Side-chain changes at the interface of an antibody and a halobacterial PRC-barrel protein

A loop aspartate, flanked by a second aspartate and a glutamate, was the most distinctive residue of the site studied on the target, a PRC-barrel domain-containing protein from Halobacteria. Variants of an antibody Fv were ranked against this site. All structures and effects on binding were computed, and should be read as plausible estimates rather than measurements.

The target sequence was: MATTITDDETGKPVVDSDGNQVGVVSSVEHGTAYIDPDPGITEKLMAKLGWGDSDEEDYPLQEARVQAVTDDEIRLRDL

The starting Fv was: VH: QVQLVQSGAEVKKPGSSVKVSCKASGGSSSSYIIHWVRQAPGQGLEWIGRINTVTGITNYNQKFKGRATITADKSTSTAYMELSSLRSEDTAVYYCARFVISGGEATWYWGQGTLVTVSS VL: QIQLTQSPSSLSASVGDRVTITCSASSSVVDVYWYQQKPGKAPKAWIYYSSRLQSGVPSRFSGSGSGTDYTLTISSLQPEDFATYYCQQSDETPLTFGGGTKVEIK

Computed backbone of the complex, before any changes:
Amino acid sequence: MATTITDDETGKPVVDSDGNQVGVVSSVEHGTAYIDPDPGITEKLMAKLGWGDSDEEDYPLQEARVQAVTDDEIRLRDL
Amino acid sequence: QVQLVQSGAEVKKPGSSVKVSCKASGGSSSSYIIHWVRQAPGQGLEWIGRINTVTGITNYNQKFKGRATITADKSTSTAYMELSSLRSEDTAVYYCARFVISGGEATWYWGQGTLVTVSS
Amino acid sequence: QIQLTQSPSSLSASVGDRVTITCSASSSVVDVYWYQQKPGKAPKAWIYYSSRLQSGVPSRFSGSGSGTDYTLTISSLQPEDFATYYCQQSDETPLTFGGGTKVEIK
Repeated sequence: MATTITDDETGKPVVDSDGNQVGVVSSVEHGTAYIDPDPGITEKLMAKLGWGDSDEEDYPLQEARVQAVTDDEIRLRDL
Repeated sequence: QVQLVQSGAEVKKPGSSVKVSCKASGGSSSSYIIHWVRQAPGQGLEWIGRINTVTGITNYNQKFKGRATITADKSTSTAYMELSSLRSEDTAVYYCARFVISGGEATWYWGQGTLVTVSS
Repeated sequence: QIQLTQSPSSLSASVGDRVTITCSASSSVVDVYWYQQKPGKAPKAWIYYSSRLQSGVPSRFSGSGSGTDYTLTISSLQPEDFATYYCQQSDETPLTFGGGTKVEIK
């Protein structure tokens, strides 16, 4: 099973291991998904994802954090 | 509120084509994947394909590849599914559907359905 | 492709009965979705992520399972629960549905 990030992921929701939305894929550049964080995301979850800089518009998602890429969403591993 | 409104019922002859529309409103209308599913009378649900309306990338059930064409118009927030070389077994209700996560709830929203009847 | 097999294909039950519907996947999936469909209507989202009830779904409904084996349970069947129920996977295309389970009165 390959967890491959492609341009087709743009627009998909990104959810944590409990199914709570953390953001939406805003773009994919060189196989890396960039995430527009959900407005309701907690500071704790932002920190766990390495997204602590509030000046950023989009944040890169590390492939190591991805549990699964389904047709509907990107599911993250337990953080 | 997320809503999907489909075009009206159609009666078609074998060998012709039909094009069904699905207008999306509510939520973010420019970034969503739109799926097409059909249901023949008294039968189960059958996925036809989908389009990523942001990228234009499509995916089709192999059963319909070569006959189904899914497109989208971002300016009108409308997706289309065209089925060619119609047969009587293509008589079905055709639905569009969209997966939306809001407030921690993941919901599949469905259009009202479009009955396509294929008869000579 | 991932095939979903629902069982039973139909059942007759009385108001107040406990009803269990199964959905078996040909390979492991992350989650399944359940739909309720009444005649002449579009399918209605019922359970998401295998076990979570959509808003407005009565608490007598529950979902469970993981991997390849999933269930929908109605703890005490009510008159409005007579419908056809479908499971669905979205792990990979083609998206597939179970064949449906028609729940009928008596």

Antibody residues are marked heavy or light and numbered sequentially along each chain; all other residues belong to the target. Each variant was made from, and compared with, the best design so far, termed the template. In the starting model, both chains met the acidic loop of Asp71, Asp72 and Glu73. The heavy chain also covered the stretch from Asp7 to Pro13, while the light chain reached Asp18, Gly19 and Arg75.

Light Tyr49Ile was inferior to the starting design by the score. This CDR-L2 tyrosine had rested against Gly19 and Glu73 and hydrogen-bonded to the latter. Isoleucine cannot supply that bond, a possible cause of the loss, although the variant could not be placed reliably on the target.

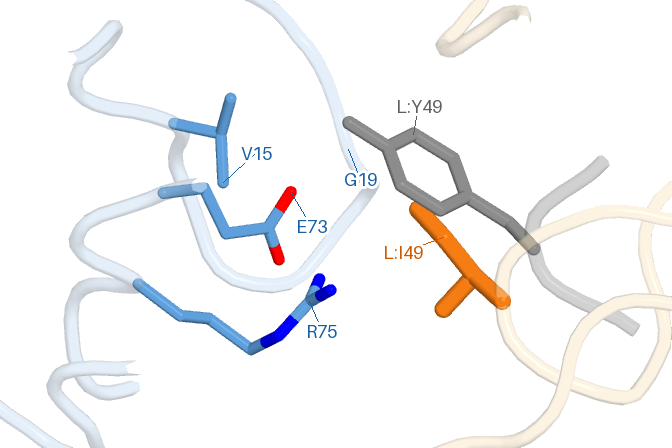
Light Tyr49Ile is shown with the old side chain in gray, the new one in orange, and target Val15, Gly19, Glu73 and Arg75 in blue. Dashes in these pictures mark polar contacts in a single prediction; the text counts only contacts that most of the models share.

Heavy Thr55Arg with light Arg52His also scored as inferior. The threonine, in CDR-H2, had only grazed Asp7, Asp8 and Thr10, whereas the CDR-L2 arginine had donated a hydrogen bond to the backbone of Asp18. The modelled arrangement was uncertain, and the cost could not be assigned to either change.

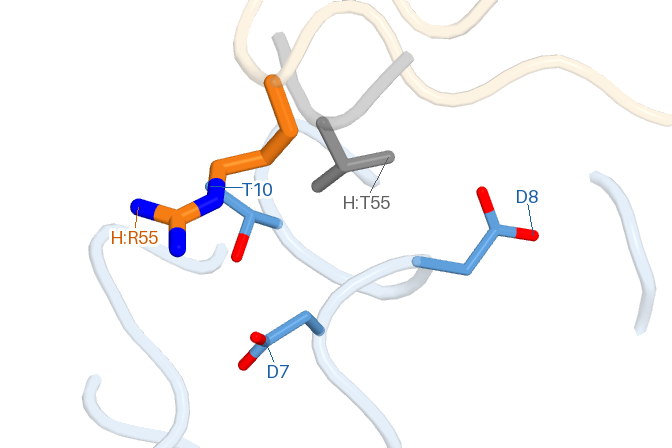
Heavy Thr55Arg is shown beside target Asp7, Asp8 and Thr10.

Heavy Trp108Tyr, in CDR-H3, was superior by the score and became the template. Tryptophan had simply packed against Asp72; tyrosine kept that packing and added a hydrogen bond. A phenolic hydroxyl is a good donor for a carboxylate, which probably explained the gain. Elsewhere, heavy Phe99 gained contact with Glu73, heavy Val54 lost its packing on Thr10, and heavy Arg50 came near the similarly charged Lys12.

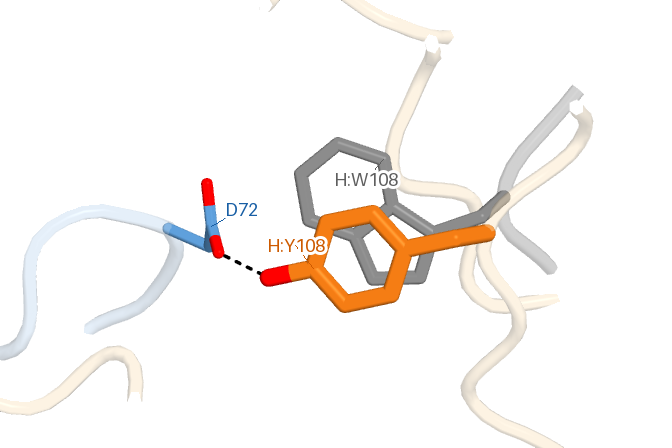
Heavy Trp108Tyr is shown with target Asp72.

Light Leu95Tyr gave an inferior variant. The CDR-L3 leucine had lain against Asp71. No dependable structure emerged with tyrosine, so crowding by the larger ring remained a conjecture.

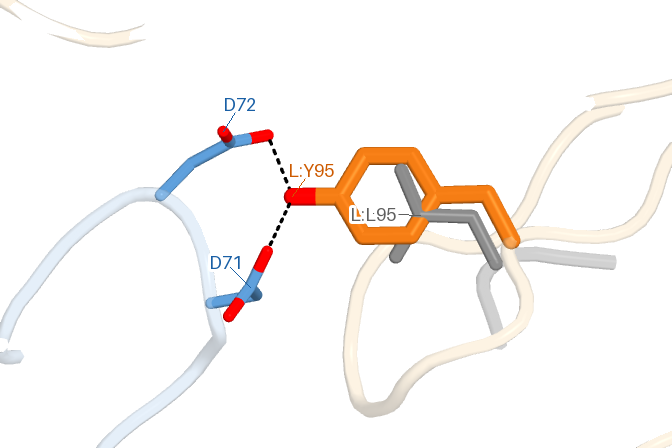
Light Leu95Tyr is shown beside target Asp71 and Asp72.

Heavy Phe99Leu and light Asp91Leu together were superior by the score, and both were carried forward. In CDR-H3, the leucine retained the phenylalanine's contact with Asp72 but not with Glu73. In CDR-L3, the aspartate had merely brushed Val69, Thr70 and Asp71, whereas its replacement formed a main-chain hydrogen bond with the backbone of Asp71. Heavy His35 and heavy Ile101 gained packing against Asp72 and Val15, respectively, and heavy Ile57 lost Asp7. Removing a negative charge beside an acidic loop may have helped, but neither change was tested alone.

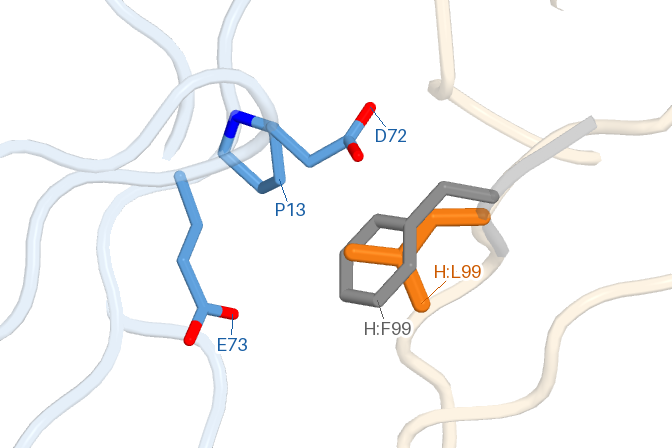
Heavy Phe99Leu is shown with target Pro13, Asp72 and Glu73.

The combination of light Val30Trp and light Tyr49Asp was far inferior by the score. The CDR-L1 valine had made only glancing contact with Ala68 and Arg75, while the tyrosine had packed against Glu73 and Arg75 and hydrogen-bonded to Glu73. The variant had no trustworthy pose. Losing the tyrosine was again a plausible cause, perhaps compounded by an acid facing Glu73 or by the bulk of tryptophan.

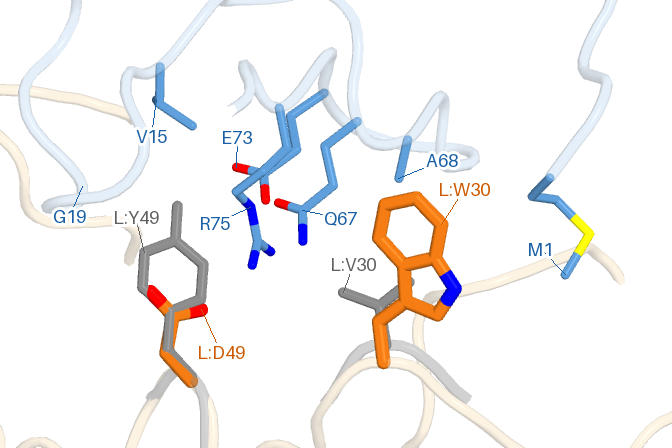
Light Val30Trp and light Tyr49Asp are laid onto the template's pose, among target residues including Gly19, Ala68, Glu73 and Arg75.

With light Asp31Asn, the design was inferior to the template. The CDR-L1 aspartate had formed a salt bridge with Arg75, which asparagine scarcely touched. Because the two side chains are nearly the same size, the negative charge was probably what mattered.

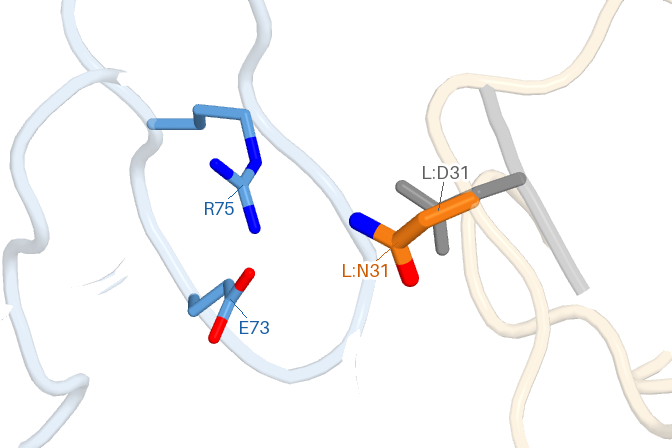
Light Asp31Asn is shown beside target Glu73 and Arg75.

Heavy Ser30Phe with heavy Arg50His scored as greatly inferior. The CDR-H1 serine had hardly reached Gly11, but the CDR-H2 arginine had formed salt bridges with Asp8 and Asp71, despite lying near Lys12. Histidine is shorter and mostly uncharged, and would be unlikely to maintain them. This reading was tentative, given the paired changes and an unresolved pose.

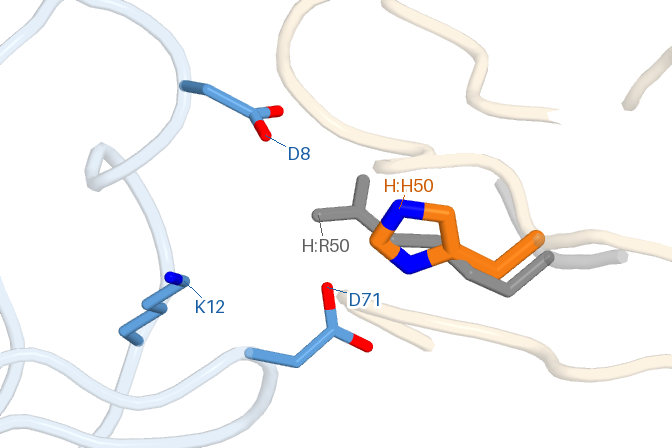
Heavy Arg50His is shown with target Asp8, Lys12 and Asp71.

Heavy Ile57Asn, in CDR-H2, was inferior by the score. Asparagine preserved the isoleucine's contact with Asp8 and added a hydrogen bond to it, but heavy Asn52 lost its own bond to that residue. Heavy Arg50 also no longer lay near Lys12. One hydrogen bond had apparently been traded for another, leaving little to offset the loss of nonpolar surface.

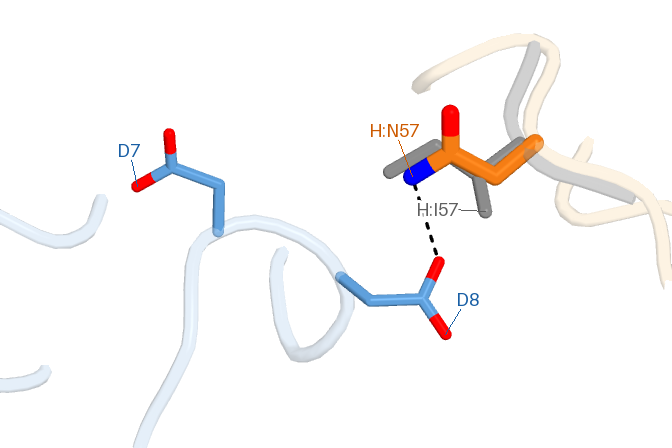
Heavy Ile57Asn is shown beside target Asp7 and Asp8.

Light Thr93Tyr produced a far inferior variant. The threonine had packed against Asp71, and the new complex could not be modelled with confidence. As at light position 95, an aromatic ring may have been too large where CDR-L3 met the acidic loop.

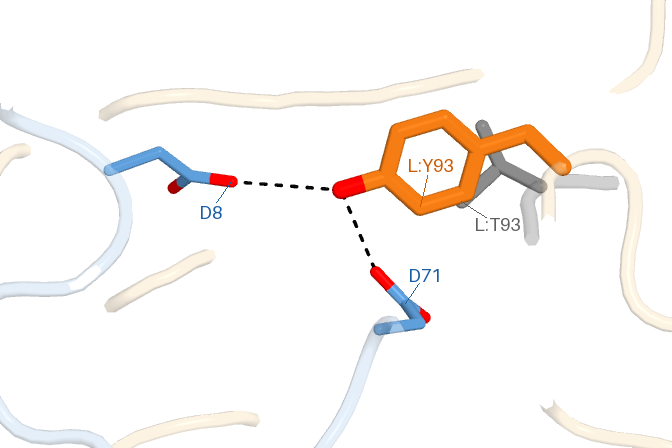
Light Thr93Tyr is shown with target Asp8 and Asp71.

Heavy Tyr32Pro with heavy Leu99Asn was far superior by the score, and this variant became the template. In CDR-H1, the tyrosine had contacted Gly11, whereas proline lay against both Gly11 and Lys12. Asparagine packed against Asp72 as leucine had. Heavy Ser31 gained a hydrogen bond to the Asp72 backbone, and heavy Ile57 regained Asp7. Against this, heavy His35 lost its packing on Asp72, and hydrogen bonds from heavy Asn52 to Asp8 and from light Leu91 to Asp71 were lost. Proline may have settled CDR-H1 in a useful shape, and an amide may have suited the acidic surroundings, but the contributions could not be separated.

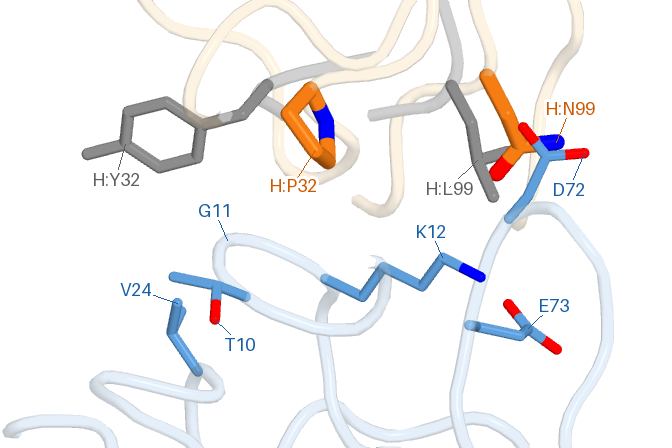
Heavy Tyr32Pro and heavy Leu99Asn are shown among target residues including Gly11, Lys12, Asp72 and Glu73.

The variant carrying heavy His35Leu and heavy Asn52Gln was much inferior to this template. The histidine had hydrogen-bonded to Asp72, and the CDR-H2 asparagine to the backbone at Asp8 and Thr10. Leucine has no side-chain donor, and glutamine holds its amide farther out, so either could have disrupted these bonds. The predicted structure was too uncertain to decide.

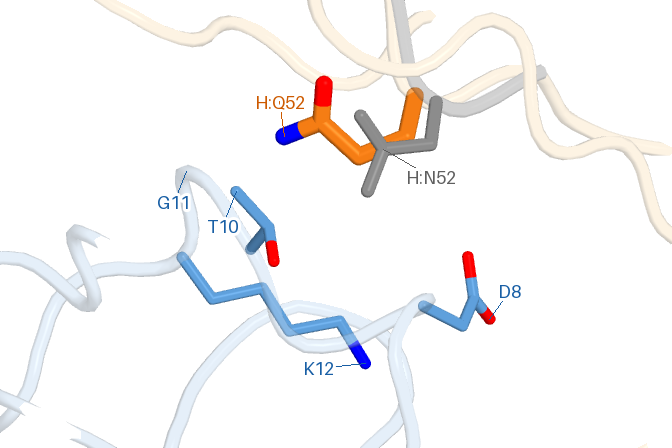
Heavy Asn52Gln is laid onto the template's pose, beside target Asp8, Thr10, Gly11 and Lys12.

Heavy Tyr108Asn was far inferior by the score. Where tyrosine had packed against Asp72 and hydrogen-bonded to it, asparagine made only marginal contact, and new packing of heavy Arg50 on Asp71 did not compensate. A polar group seemed insufficient without the reach of the ring.

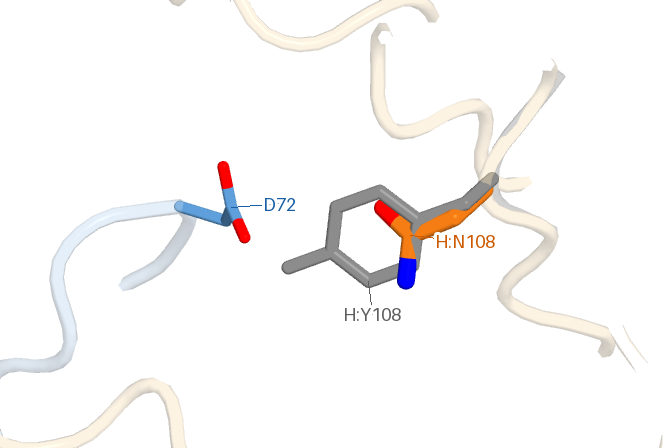
Heavy Tyr108Asn is shown with target Asp72.

Pairing heavy Ile33Phe with heavy Ile101Val gave an inferior score. The CDR-H1 position still packed against Lys12, and the CDR-H3 position against Pro13. However, heavy Ser31 and heavy His35 lost their hydrogen bonds to Asp72, while light Ser90 gained one and heavy Arg50 moved away from Lys12. The altered side-chain sizes may have shifted how the heavy chain sat around Asp72.

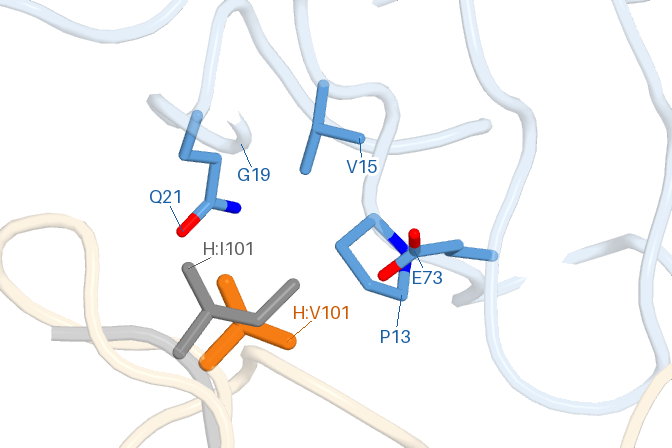
Heavy Ile101Val is shown with target Pro13, Val15, Gly19, Gln21 and Glu73.

Heavy Ser31Gly and heavy Ile33Trp together proved far inferior by the score. Serine had bonded to the Asp72 backbone and isoleucine had rested on Lys12. A more flexible CDR-H1 or an oversized ring could have been responsible, but there was no reliable pose in which to examine either.

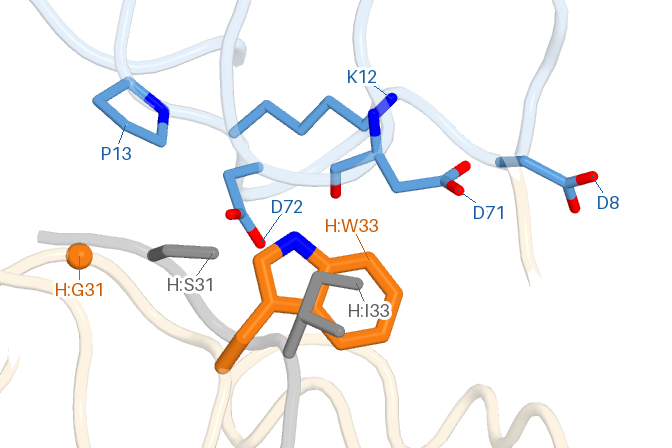
Heavy Ile33Trp and heavy Ser31Gly are shown with target Asp8, Lys12, Pro13, Asp71 and Asp72.

Light Leu91Thr ranked as inferior. Leucine had lightly touched Met1, Ala68, Val69, Thr70 and Asp71, and threonine no longer reached Met1 or Ala68. Such faint contacts did not clearly explain the result.

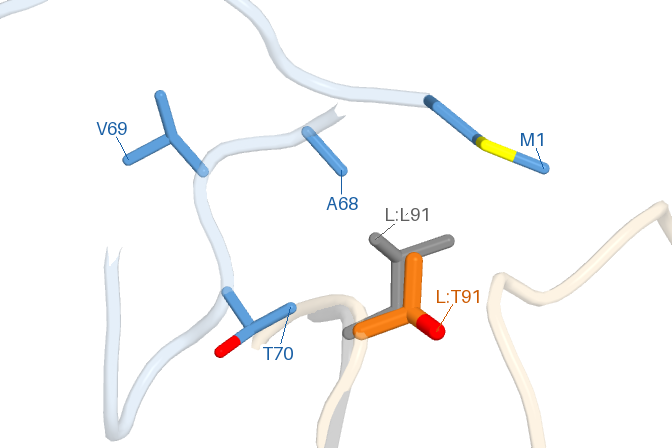
Light Leu91Thr is shown beside target Met1, Ala68, Val69 and Thr70.

Heavy Arg50Gly combined with heavy Tyr108Met was greatly inferior by the score. Glycine made no consistent contact in place of the salt bridges to Asp8 and Asp71, and methionine only skimmed Asp72, without the tyrosine's hydrogen bond. Heavy Ser31 exchanged its bond to the Asp72 backbone for packing and a bond to the side chain. Light Arg52 lost a bond to the Ser17 backbone, and light Thr93 its packing on Asp71. Both changes removed partners of target carboxylates, so both probably contributed.

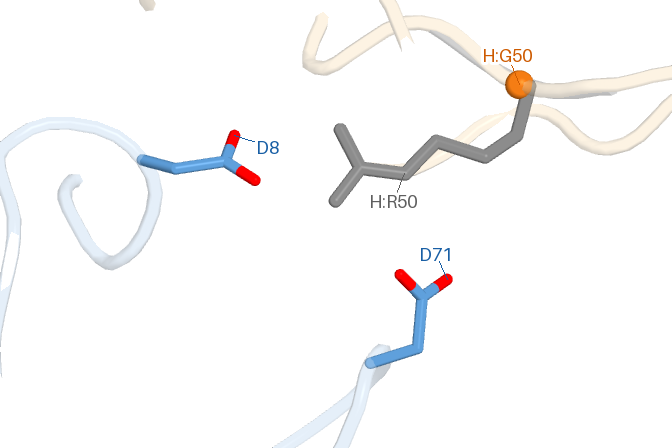
Heavy Arg50Gly is shown with target Asp8 and Asp71.

Heavy Tyr108Ile likewise scored as far inferior. Isoleucine kept no stable contact with the target, forfeiting the tyrosine's packing and hydrogen bond at Asp72, although heavy Arg50 gained packing on Asp71. Hydrophobicity alone appeared to be no substitute for a long side chain tipped with a donor.

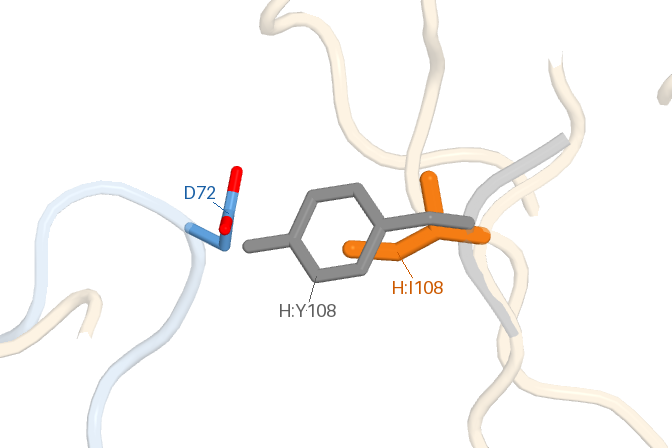
Heavy Tyr108Ile is shown with target Asp72.

The best design overall therefore carried heavy Tyr32Pro, heavy Phe99Asn (by way of leucine), heavy Trp108Tyr and light Asp91Leu. It was far superior to the start by the score, and its interface was predicted with confidence.

Its sequence was: VH: QVQLVQSGAEVKKPGSSVKVSCKASGGSSSSPIIHWVRQAPGQGLEWIGRINTVTGITNYNQKFKGRATITADKSTSTAYMELSSLRSEDTAVYYCARNVISGGEATYYWGQGTLVTVSS VL: QIQLTQSPSSLSASVGDRVTITCSASSSVVDVYWYQQKPGKAPKAWIYYSSRLQSGVPSRFSGSGSGTDYTLTISSLQPEDFATYYCQQSLETPLTFGGGTKVEIK

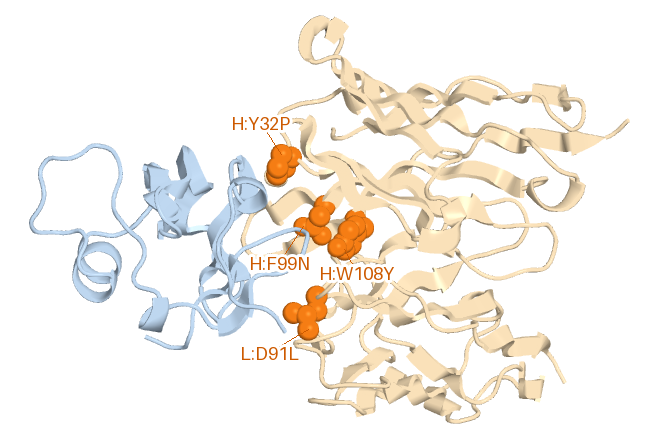
The whole final complex is shown with the target in pale blue, the antibody in pale orange, and side chains that differ from the start as orange spheres.

Taken together, the predictions favored a binder that surrounded target Asp72 with neutral polar groups. The clearest preference was for tyrosine at heavy position 108, which was accompanied by hydrogen bonds from heavy Ser31 and heavy His35; heavy Pro32 and heavy Asn99 were favored as a pair. Charge was best matched locally, with heavy Arg50 between Asp8 and Asp71 and light Asp31 opposite Arg75. Light Tyr49 supplied a hydroxyl for Glu73, while heavy Asn52 and light Arg52 bonded to the target backbone, though these two were only changed alongside other residues. For packing, the predictions favored moderately sized side chains: isoleucine at heavy positions 33, 57 and 101, leucine at light positions 91 and 95, and threonine at light position 93. They disfavored aromatic rings in CDR-L3 beside Asp71, and less certainly in CDR-H1 at heavy position 33, as well as the loss of salt bridges and any replacement at heavy position 108 that could not hydrogen-bond to Asp72.